# Replacements in a nanobody directed at an Aminomonas paucivorans cupin

The starting design was a 121-residue nanobody that sat against its target, the Cupin 2 conserved barrel domain protein of Aminomonas paucivorans, using all three CDR loops and part of its framework. Every structure and binding effect described here was predicted by computation, not measured.

Target sequence: MEDREPVVKRLKDLRCFTAPDGSHLAEVLHPHREELPGDGAFSLSWASVPPGGATLPHLLEGRTETYWYLEGSGAMTVGESRISVEAGTAVLVPPGTVQWVENPGPGTLAFLCLVSPPWTEESDRRA

Starting nanobody: EVQLVESGGGLVQPGGSLRLSCAASGRTSSIEAYGWFRQAPGKGRELVASISSDDDSTYYPDSVEGRFTISRDNAKRMVYLQMNSLRAEDTAVYYCAAAERPHGHGVVAYWGQGTQVTVSS

Here is the predicted structure of the unmutated complex.
């Protein structure tokens, strides 16, 4: 009975970390950090990168990371591929593949990251 | 708070070399990676090198691989970019960058003010 209730998350209610450059990060769903119904197959986070901002290269061991872009436009590098991204773009990054994102502006670049199996600190390697 | 200050930029002839330095200060123990980005006039910032704080693993895009080397001196809290075989297309403002734990995805949290590199005859 209780396990059939939906879990509802609203971005405005999440605990966001705001970096000094104005980037934002929020954990939306993580089966290792809260009790969630279902099979625990993935974690979901949200990020925004201000104009001129970026991420540094990293990879996830044993995890597939899927980006869904919500806002803005920019460039994403996955392995040797450089991809133009914009709102409505999905990018699947295979396990062990180096990736980073750049926001040349002029607006905020925002996206979701779905990671399966769920993201762990041990799986996230800097390149 | 972390602060990053670049130095070592200047004018150099094609084929020349230049070494950039980035002094990191403040609470640097939380930094998971450092990087160098560059920005040419009218373009966005692009990554040219990164180095992990955990194991010193490095990454370079194809445009600079074999010519640029990132390194660090942990005791001095310094990050370096050795640039060899410089070309006119390497002309840009170069920025030191740092990503902080535990934010994930390598999101840059700190940027320096930049140092100008000009490659010209």
């Amino acid at each position: 009975m209780e396990d059939r209730e939906p879990v509802v998350k609203r971005l405005k209610d999440l605990r966001c970390f705001t970096a000094p450059d104005g980037s934002h990060l929020a954990e939306v769903l993580h089966p290792h950090r809260e009790e969630l119904p279902g099979d625990g197959a993935f974690s979901l986070s949200w990020a925004s990168v201000p104009p001129g901002g970026a991420t540094l290269p990293h990879l996830l061991e044993g995890r597939t990371e899927t980006y869904w872009y919500l806002e803005g436009s920019g460039a994403m590098t996955v392995g040797e591929s450089r991809i133009s991204v914009e709102a409505g773009t999905a990018v699947l990054v295979p396990p062990g593949t180096v990736q980073w994102v750049e926001n040349p502006g002029p607006g905020t670049l925002a996206f979701l990251c779905l990671v399966s199996p769920p993201w762990t600190e041990e799986s996230d390697r800097r390149a | 708070e972390v602060q990053l200050v670049e130095s070592g930029g200047g004018l150099v002839q094609p084929g020349g070399s230049l070494r950039l330095s980035c002094a990191a200060s403040g609470r640097t123990s939380s930094i998971e990676a450092y990087g160098w980005f560059r920005q040419a006039p009218g373009k966005g910032r692009e990554l040219v090198a990164s180095i992990s704080s955990d194991d010193d693993s490095t990454y370079y895009p194809d445009s600079v691989e074999g010519r640029f080397t990132i390194s660090r001196d942990n005791a001095k809290r310094m990050v370096y970019l050795q640039m060899n075989s410089l070309r006119a297309e390497d002309t840009a403002v170069y920025y030191c960058a740092a990503a902080e734990r535990p934010h994930g995805h390598g999101v840059v949290a700190y940027w320096g003010q930049g140092t100008q590199v000009t490659v010209s005859s």

Numbering is sequential along each chain and follows no antibody scheme. In CDR3, binder Gly106, Val108 and Ala109 formed main-chain hydrogen bonds with target Leu56, Ala54 and Asp21, respectively. Binder Leu47 and Tyr59 rested against target Pro57 and Trp100, while binder Glu32 formed a salt bridge with target Arg126. Each design was built from, and compared with, the best so far, called the incumbent.

## S50L and Y59W

The S50L and Y59W changes were predicted to hurt binding greatly. In CDR2, Ser50 and Tyr59 had both contacted target Pro57, with the tyrosine also covering target Val98, Trp100 and Ala127. The variant could not be placed reliably, so crowding by the larger side chains was only a possibility.

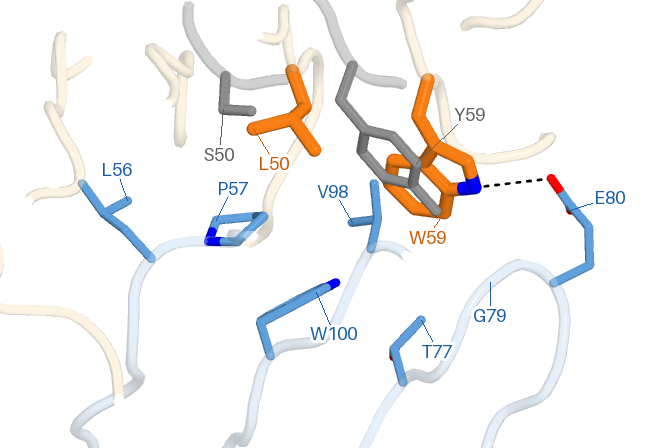
Y59W and S50L near target Pro57, Val98 and Trp100, with old side chains gray, new ones orange and target residues blue. Only one of the repeated predictions is pictured each time, with dashes for its possible hydrogen bonds; the text goes by what most predictions agree on, which may be fewer bonds.

## H105L and V107I

In our computational screen, H105L with V107I was predicted to strengthen binding. In CDR3, His105 had hydrogen-bonded to target Ser45 and Glu65 and touched Cys113. Leucine gave up those bonds and lay against target Tyr67 and Cys113, suggesting that this site could accept a nonpolar group. Binder Val107 had rested on target Thr55, whereas isoleucine brushed a wider patch including target Leu25 and Ala47. Neither replacement was tested alone, and both were carried forward.

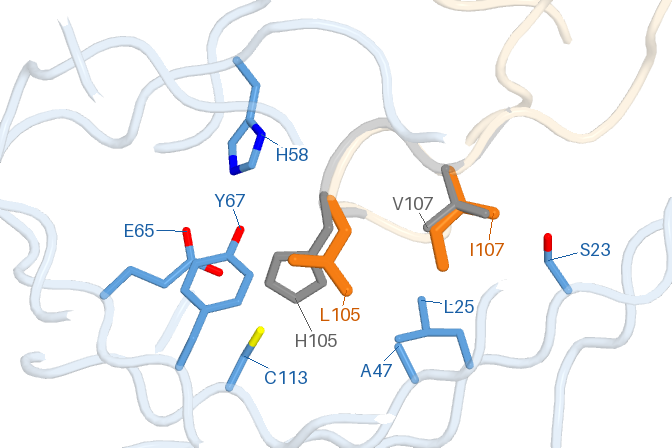
H105L and V107I among target Leu25, Ala47, Glu65, Tyr67 and Cys113.

## S57D and I107P

With S57D and I107P, the predicted affinity fell sharply. Ser57 in CDR2 had only grazed target Arg126 and Ala127, while binder Ile107 lay between residues bonded to the target backbone. No dependable model of the complex emerged. Proline restricts the main chain and may have disrupted that pairing.

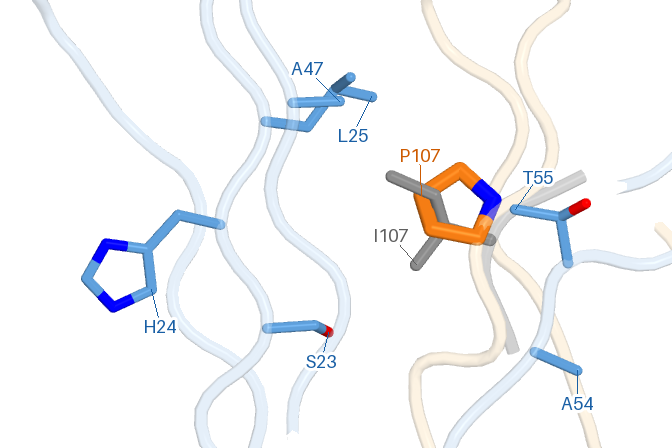
I107P beside target Ser23, Leu25, Ala54 and Thr55.

## S52T and I107F

The computed effect of S52T with I107F was a large decrease in binding. Threonine at CDR2 position 52 kept the serine's contact with target Arg126. Binder Phe107 pressed against target Ser23, His24, Leu25, Val49 and Thr55, but binder Val108 left Thr55 and binder Arg45 lost its hydrogen bond to target Gly52. The ring may have gained room at its neighbors' expense.

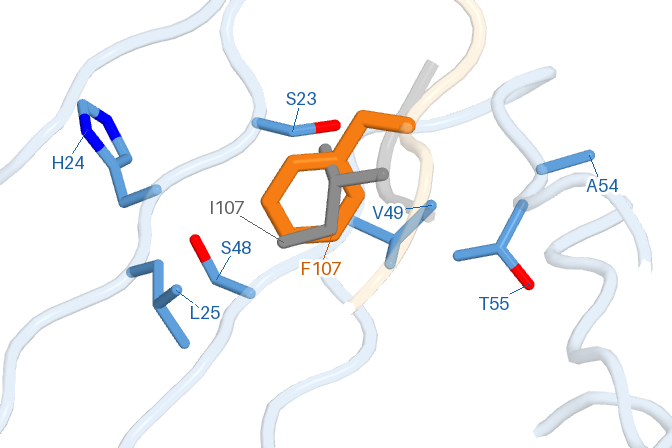
I107F with target Ser23, His24, Leu25, Val49 and Thr55.

## T58L and L105I

The T58L and L105I changes were expected to hurt binding. CDR2 position 58 stayed in faint contact with target Ala127. Binder Ile105 kept target Cys113, exchanged Tyr67 for Leu25 and gained a backbone hydrogen bond to target His58. These contacts did not explain the decline.

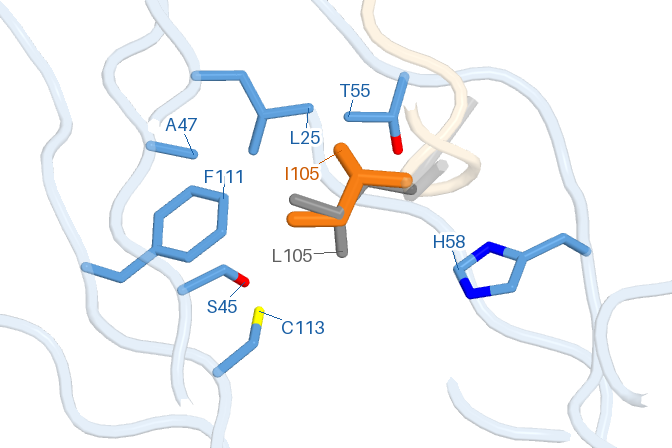
L105I near target Leu25, His58 and Cys113.

## R101L and P102Y

The screen predicted that R101L with P102Y would weaken binding. Neither CDR3 position had held a steady target contact, and Leu101 found none. Binder Tyr102 reached target Leu25 and hydrogen-bonded to the backbone of target Glu27, while binder Gly104 gained bonds to target His58 and Asp124. The added contacts left the outcome unexplained.

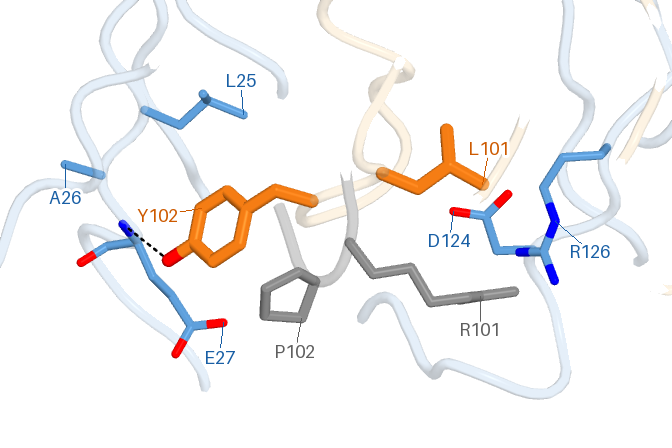
P102Y and R101L near target Leu25, Glu27 and Asp124, with the old binder overlaid on the new pose.

## V108W and A109V

With V108W and A109V, the modelled affinity dropped steeply. Binder Val108 had lain along target Ala54, Thr55 and Leu56, and both edited positions had hydrogen-bonded to the target backbone. The variant had no trustworthy placement; extra bulk may have kept the main chains apart.

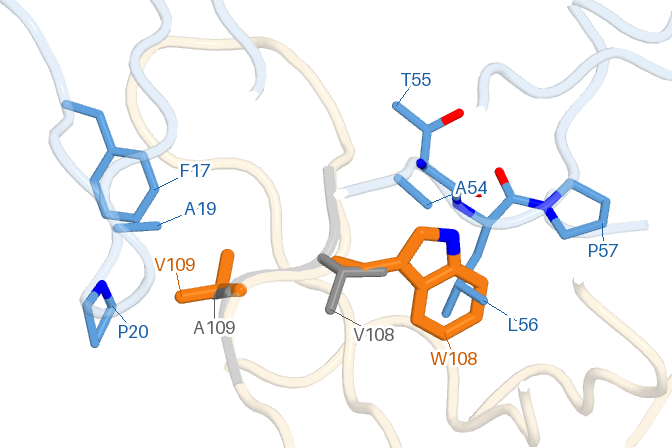
V108W and A109V overlaid on the earlier pose, near target Ala19, Pro20, Ala54 and Leu56.

## E32T and I107N

For E32T with I107N, the prediction was a large loss of binding, and the complex could not be modelled with confidence. Threonine removed the CDR1 charge that had paired with target Arg126. Asparagine put a polar amide where isoleucine had skimmed target Leu25 and Ala47. Either could have been costly.

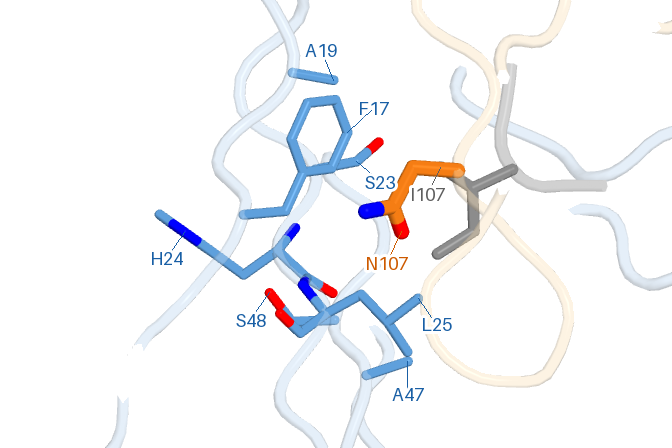
I107N overlaid on the earlier pose, near target Ser23, Leu25 and Ala47.

## A33W and G106S

The A33W and G106S changes were predicted to hurt binding severely. In CDR1, Ala33 had touched target Arg126; tryptophan instead covered target Leu56 and Pro57 and hydrogen-bonded to the Ala127 backbone. Binder Ser106 kept the main-chain bond to target Leu56 and also leaned on that residue. The nanobody shifted, with its Phe37 moving from target Ala54 and Leu56 to Pro57 and Trp100, perhaps displaced by the indole. A new salt bridge from binder Arg45 to target Glu102 evidently did not compensate.

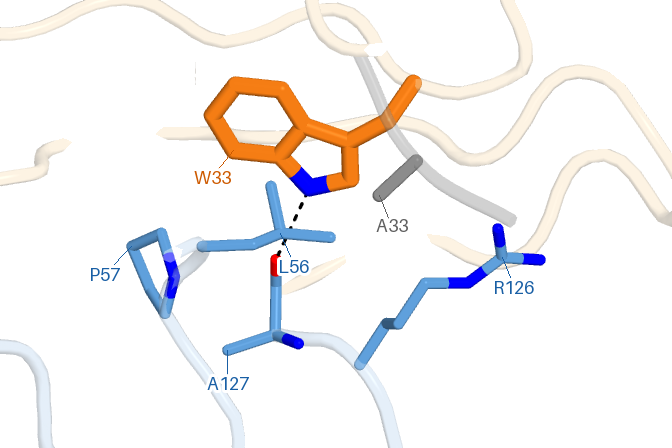
A33W beside target Leu56, Pro57, Arg126 and Ala127.

## E32F and S57D

In the screen, E32F with S57D was predicted to weaken binding greatly. Binder Phe32 contacted target His58 and Arg126 but could not form the glutamate's salt bridge. Binder Asp57 settled against target Ala127, and binder Arg45 lost its bond to target Gly52. The missing charge pair was a plausible contributor.

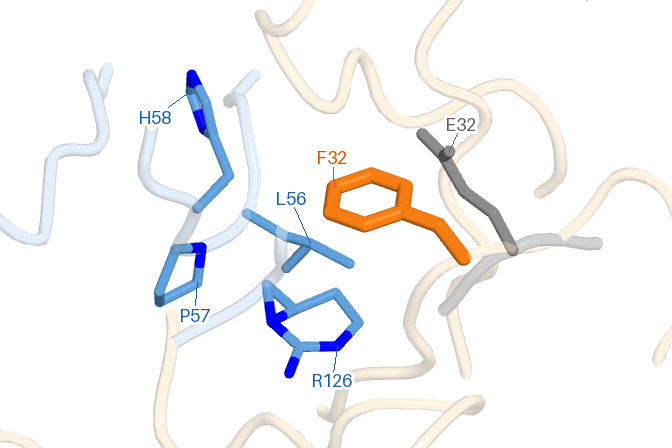
E32F near target His58 and Arg126.

## A99V and A109R

With A99V and A109R, the computed affinity fell far below the incumbent's. In CDR3, Ala99 had touched target Leu56, and Ala109 had bonded to the backbone of target Asp21. Both sites may have lacked space for larger residues, but there was no reliable structure to confirm this.

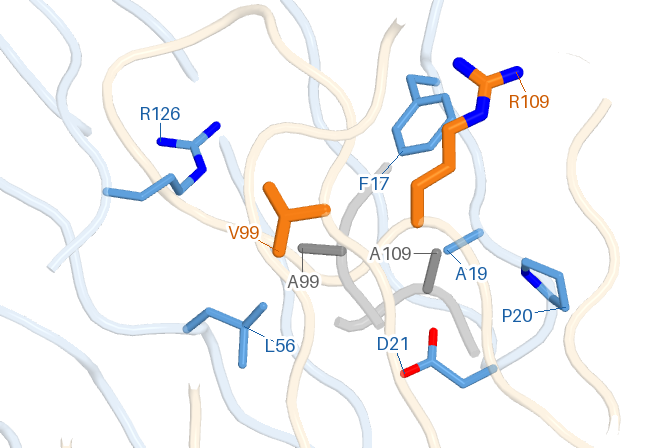
A109R and A99V with target Pro20, Asp21 and Leu56.

## S50G and S57G

The predicted result of S50G with S57G was a decrease in binding. Binder position 50 lost its contact with target Pro57, and both glycines only grazed target Ala127. Removing the side chains may have loosened the fit and made CDR2 more flexible.

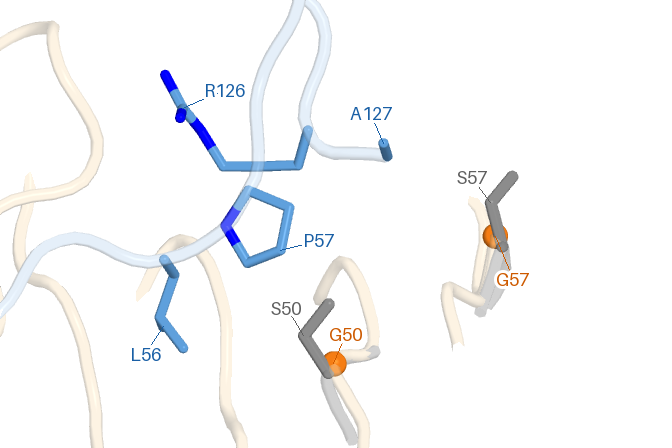
S50G and S57G near target Pro57, Arg126 and Ala127.

## S52N and L105F

The S52N and L105F changes hurt predicted binding. Binder Asn52 lost the serine's contact with target Arg126. Binder Phe105 kept target Cys113, traded Tyr67 for Leu25 and Ser45, and made a backbone hydrogen bond to target His58. This resembled the Ile105 arrangement, although the loss at position 52 could equally have mattered.

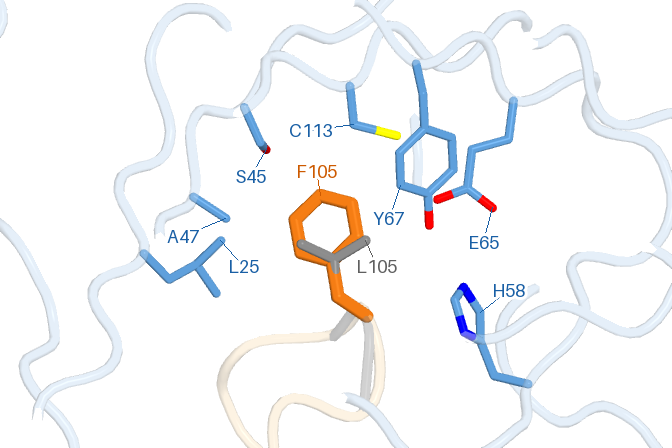
L105F among target Leu25, Ser45, His58, Tyr67 and Cys113.

## L105V and G106L

Our screen predicted that L105V with G106L would strengthen binding. Binder Val105 left target Tyr67 and Cys113 for Leu25. Binder Leu106 preserved the glycine's main-chain bond and added a side chain against target Leu56, His58 and Arg126, possibly filling vacant space. Target Arg126 lost packing with binder Glu32 and Ala33 but gained a salt bridge to binder Asp54. Binder Glu100 and Arg101 reached target Phe17 and Trp119, respectively. Both replacements entered the incumbent, their separate contributions unknown.

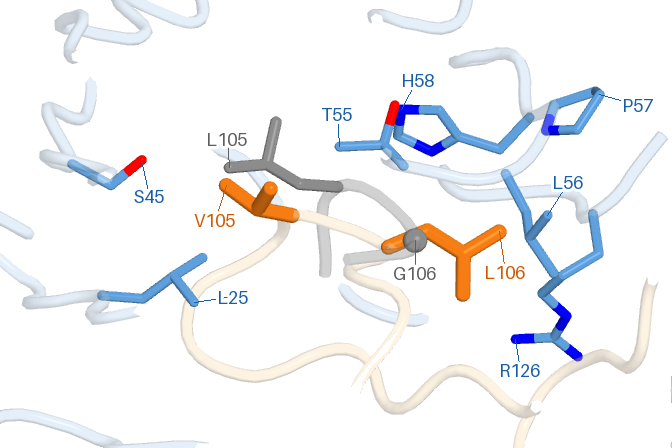
L105V and G106L with target Leu25, Leu56, His58 and Arg126.

## S57T and R101G

With S57T and R101G, the expected affinity fell. In the new incumbent, binder Arg101 had lain against target Trp119 and Asp124 and formed salt bridges with target Glu121 and Asp124. Glycine kept none of this, and neighboring Pro102 and His103 lost contact with target Phe17 and Ala26, suggesting a less settled loop. Binder Thr57 made closer contact with target Ala127.

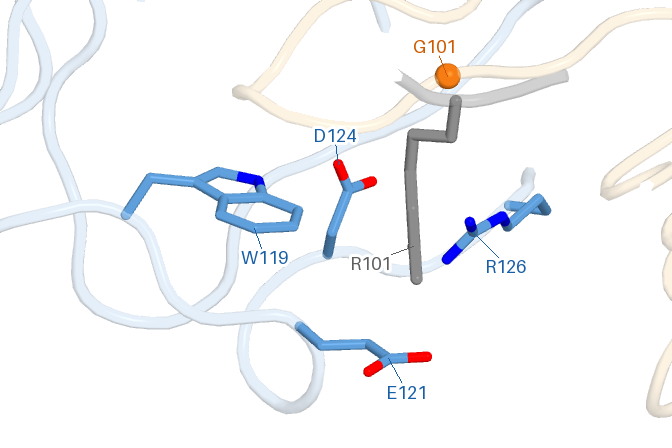
R101G near target Trp119, Glu121, Asp124 and Arg126.

## R101I and A replacement for Val108, V108A

The computed effect of R101I with V108A was an increase in binding. Binder Ile101 gave up the salt bridges but stayed against target Trp119 and Asp124, and it removed a positive charge close to target Arg126. Packing may therefore have mattered more than charge pairing in this loop arrangement. Binder Ala108 shed the valine's side-chain contacts but kept the main-chain bond to target Ala54, while binder Trp111 lost its hydrogen bond to target Asp21. The pair was carried forward, with neither replacement isolated.

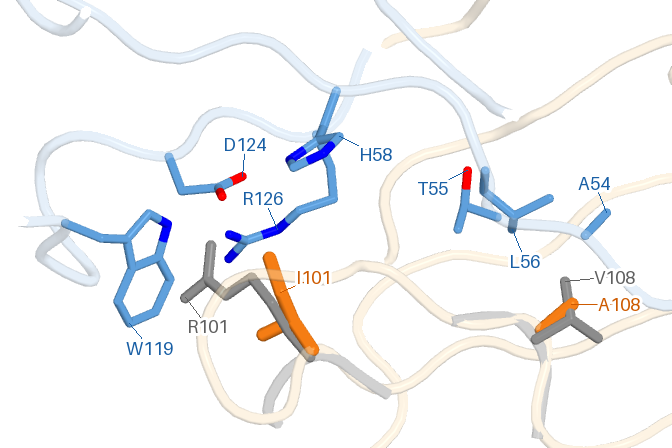
R101I and V108A with target Ala54, Leu56, Trp119, Asp124 and Arg126.

## S57W and A109K

The S57W and A109K changes were predicted to hurt binding greatly. Binder Trp57 spread over target Leu59, Arg125, Arg126 and Ala127, well beyond the serine's reach. Binder Lys109 touched target Ala19 but lost the main-chain bond to target Asp21. Binder Ile101 also left target Trp119 and Asp124, and binder Leu47 lost its bond to target Glu102. These losses apparently outweighed the new contacts.

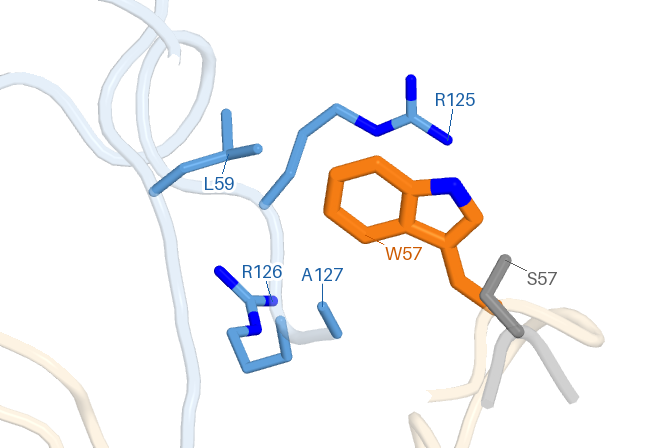
S57W beside target Leu59, Arg125, Arg126 and Ala127.

## The combination of R101I, H105V, G106L, V107I and V108A

The best design overall carried these five CDR3 replacements and was predicted to bind far better than the starting nanobody.

Final sequence: EVQLVESGGGLVQPGGSLRLSCAASGRTSSIEAYGWFRQAPGKGRELVASISSDDDSTYYPDSVEGRFTISRDNAKRMVYLQMNSLRAEDTAVYYCAAAEIPHGVLIAAYWGQGTQVTVSS

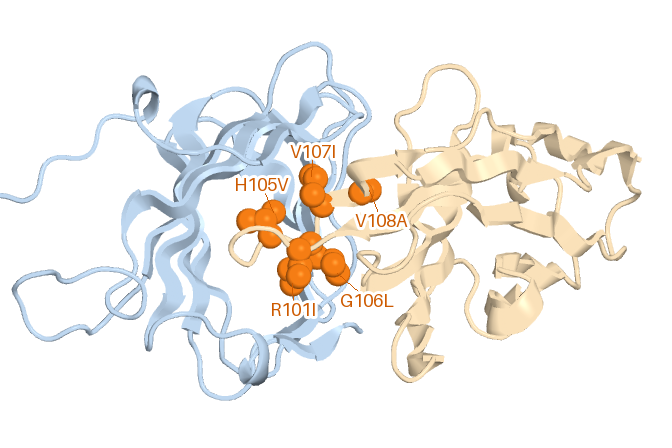
The final complex, with the target pale blue, the binder pale orange and side chains that differ from the start as orange spheres.

## What the target wanted from a binder

The predictions favored a CDR3 that kept its main-chain bonds from positions 106, 108 and 109 to target Leu56, Ala54 and Asp21, flanked by medium-sized aliphatic side chains. These were binder Ile101 against target Trp119, binder Val105 and Ile107 around target Leu25, and binder Leu106 against target Leu56, His58 and Arg126. Alanine suited binder positions 108 and 109. Elsewhere, the favored designs retained an acidic Glu32 and small Ala33 and Ser52 beside target Arg126, with binder Phe37, Leu47, Ser50 and Tyr59 covering the target surface around Leu56, Pro57 and Trp100.

Because replacements came in pairs, preferences at single positions remained inferences. The predictions disfavored designs that enlarged binder Ala109, put tryptophan at 33 or 108, removed the charge at 32, stripped 50 or 101 to glycine, or placed proline, phenylalanine or asparagine at 107. No design that altered CDR1 or CDR2 improved predicted binding, even when it added contacts.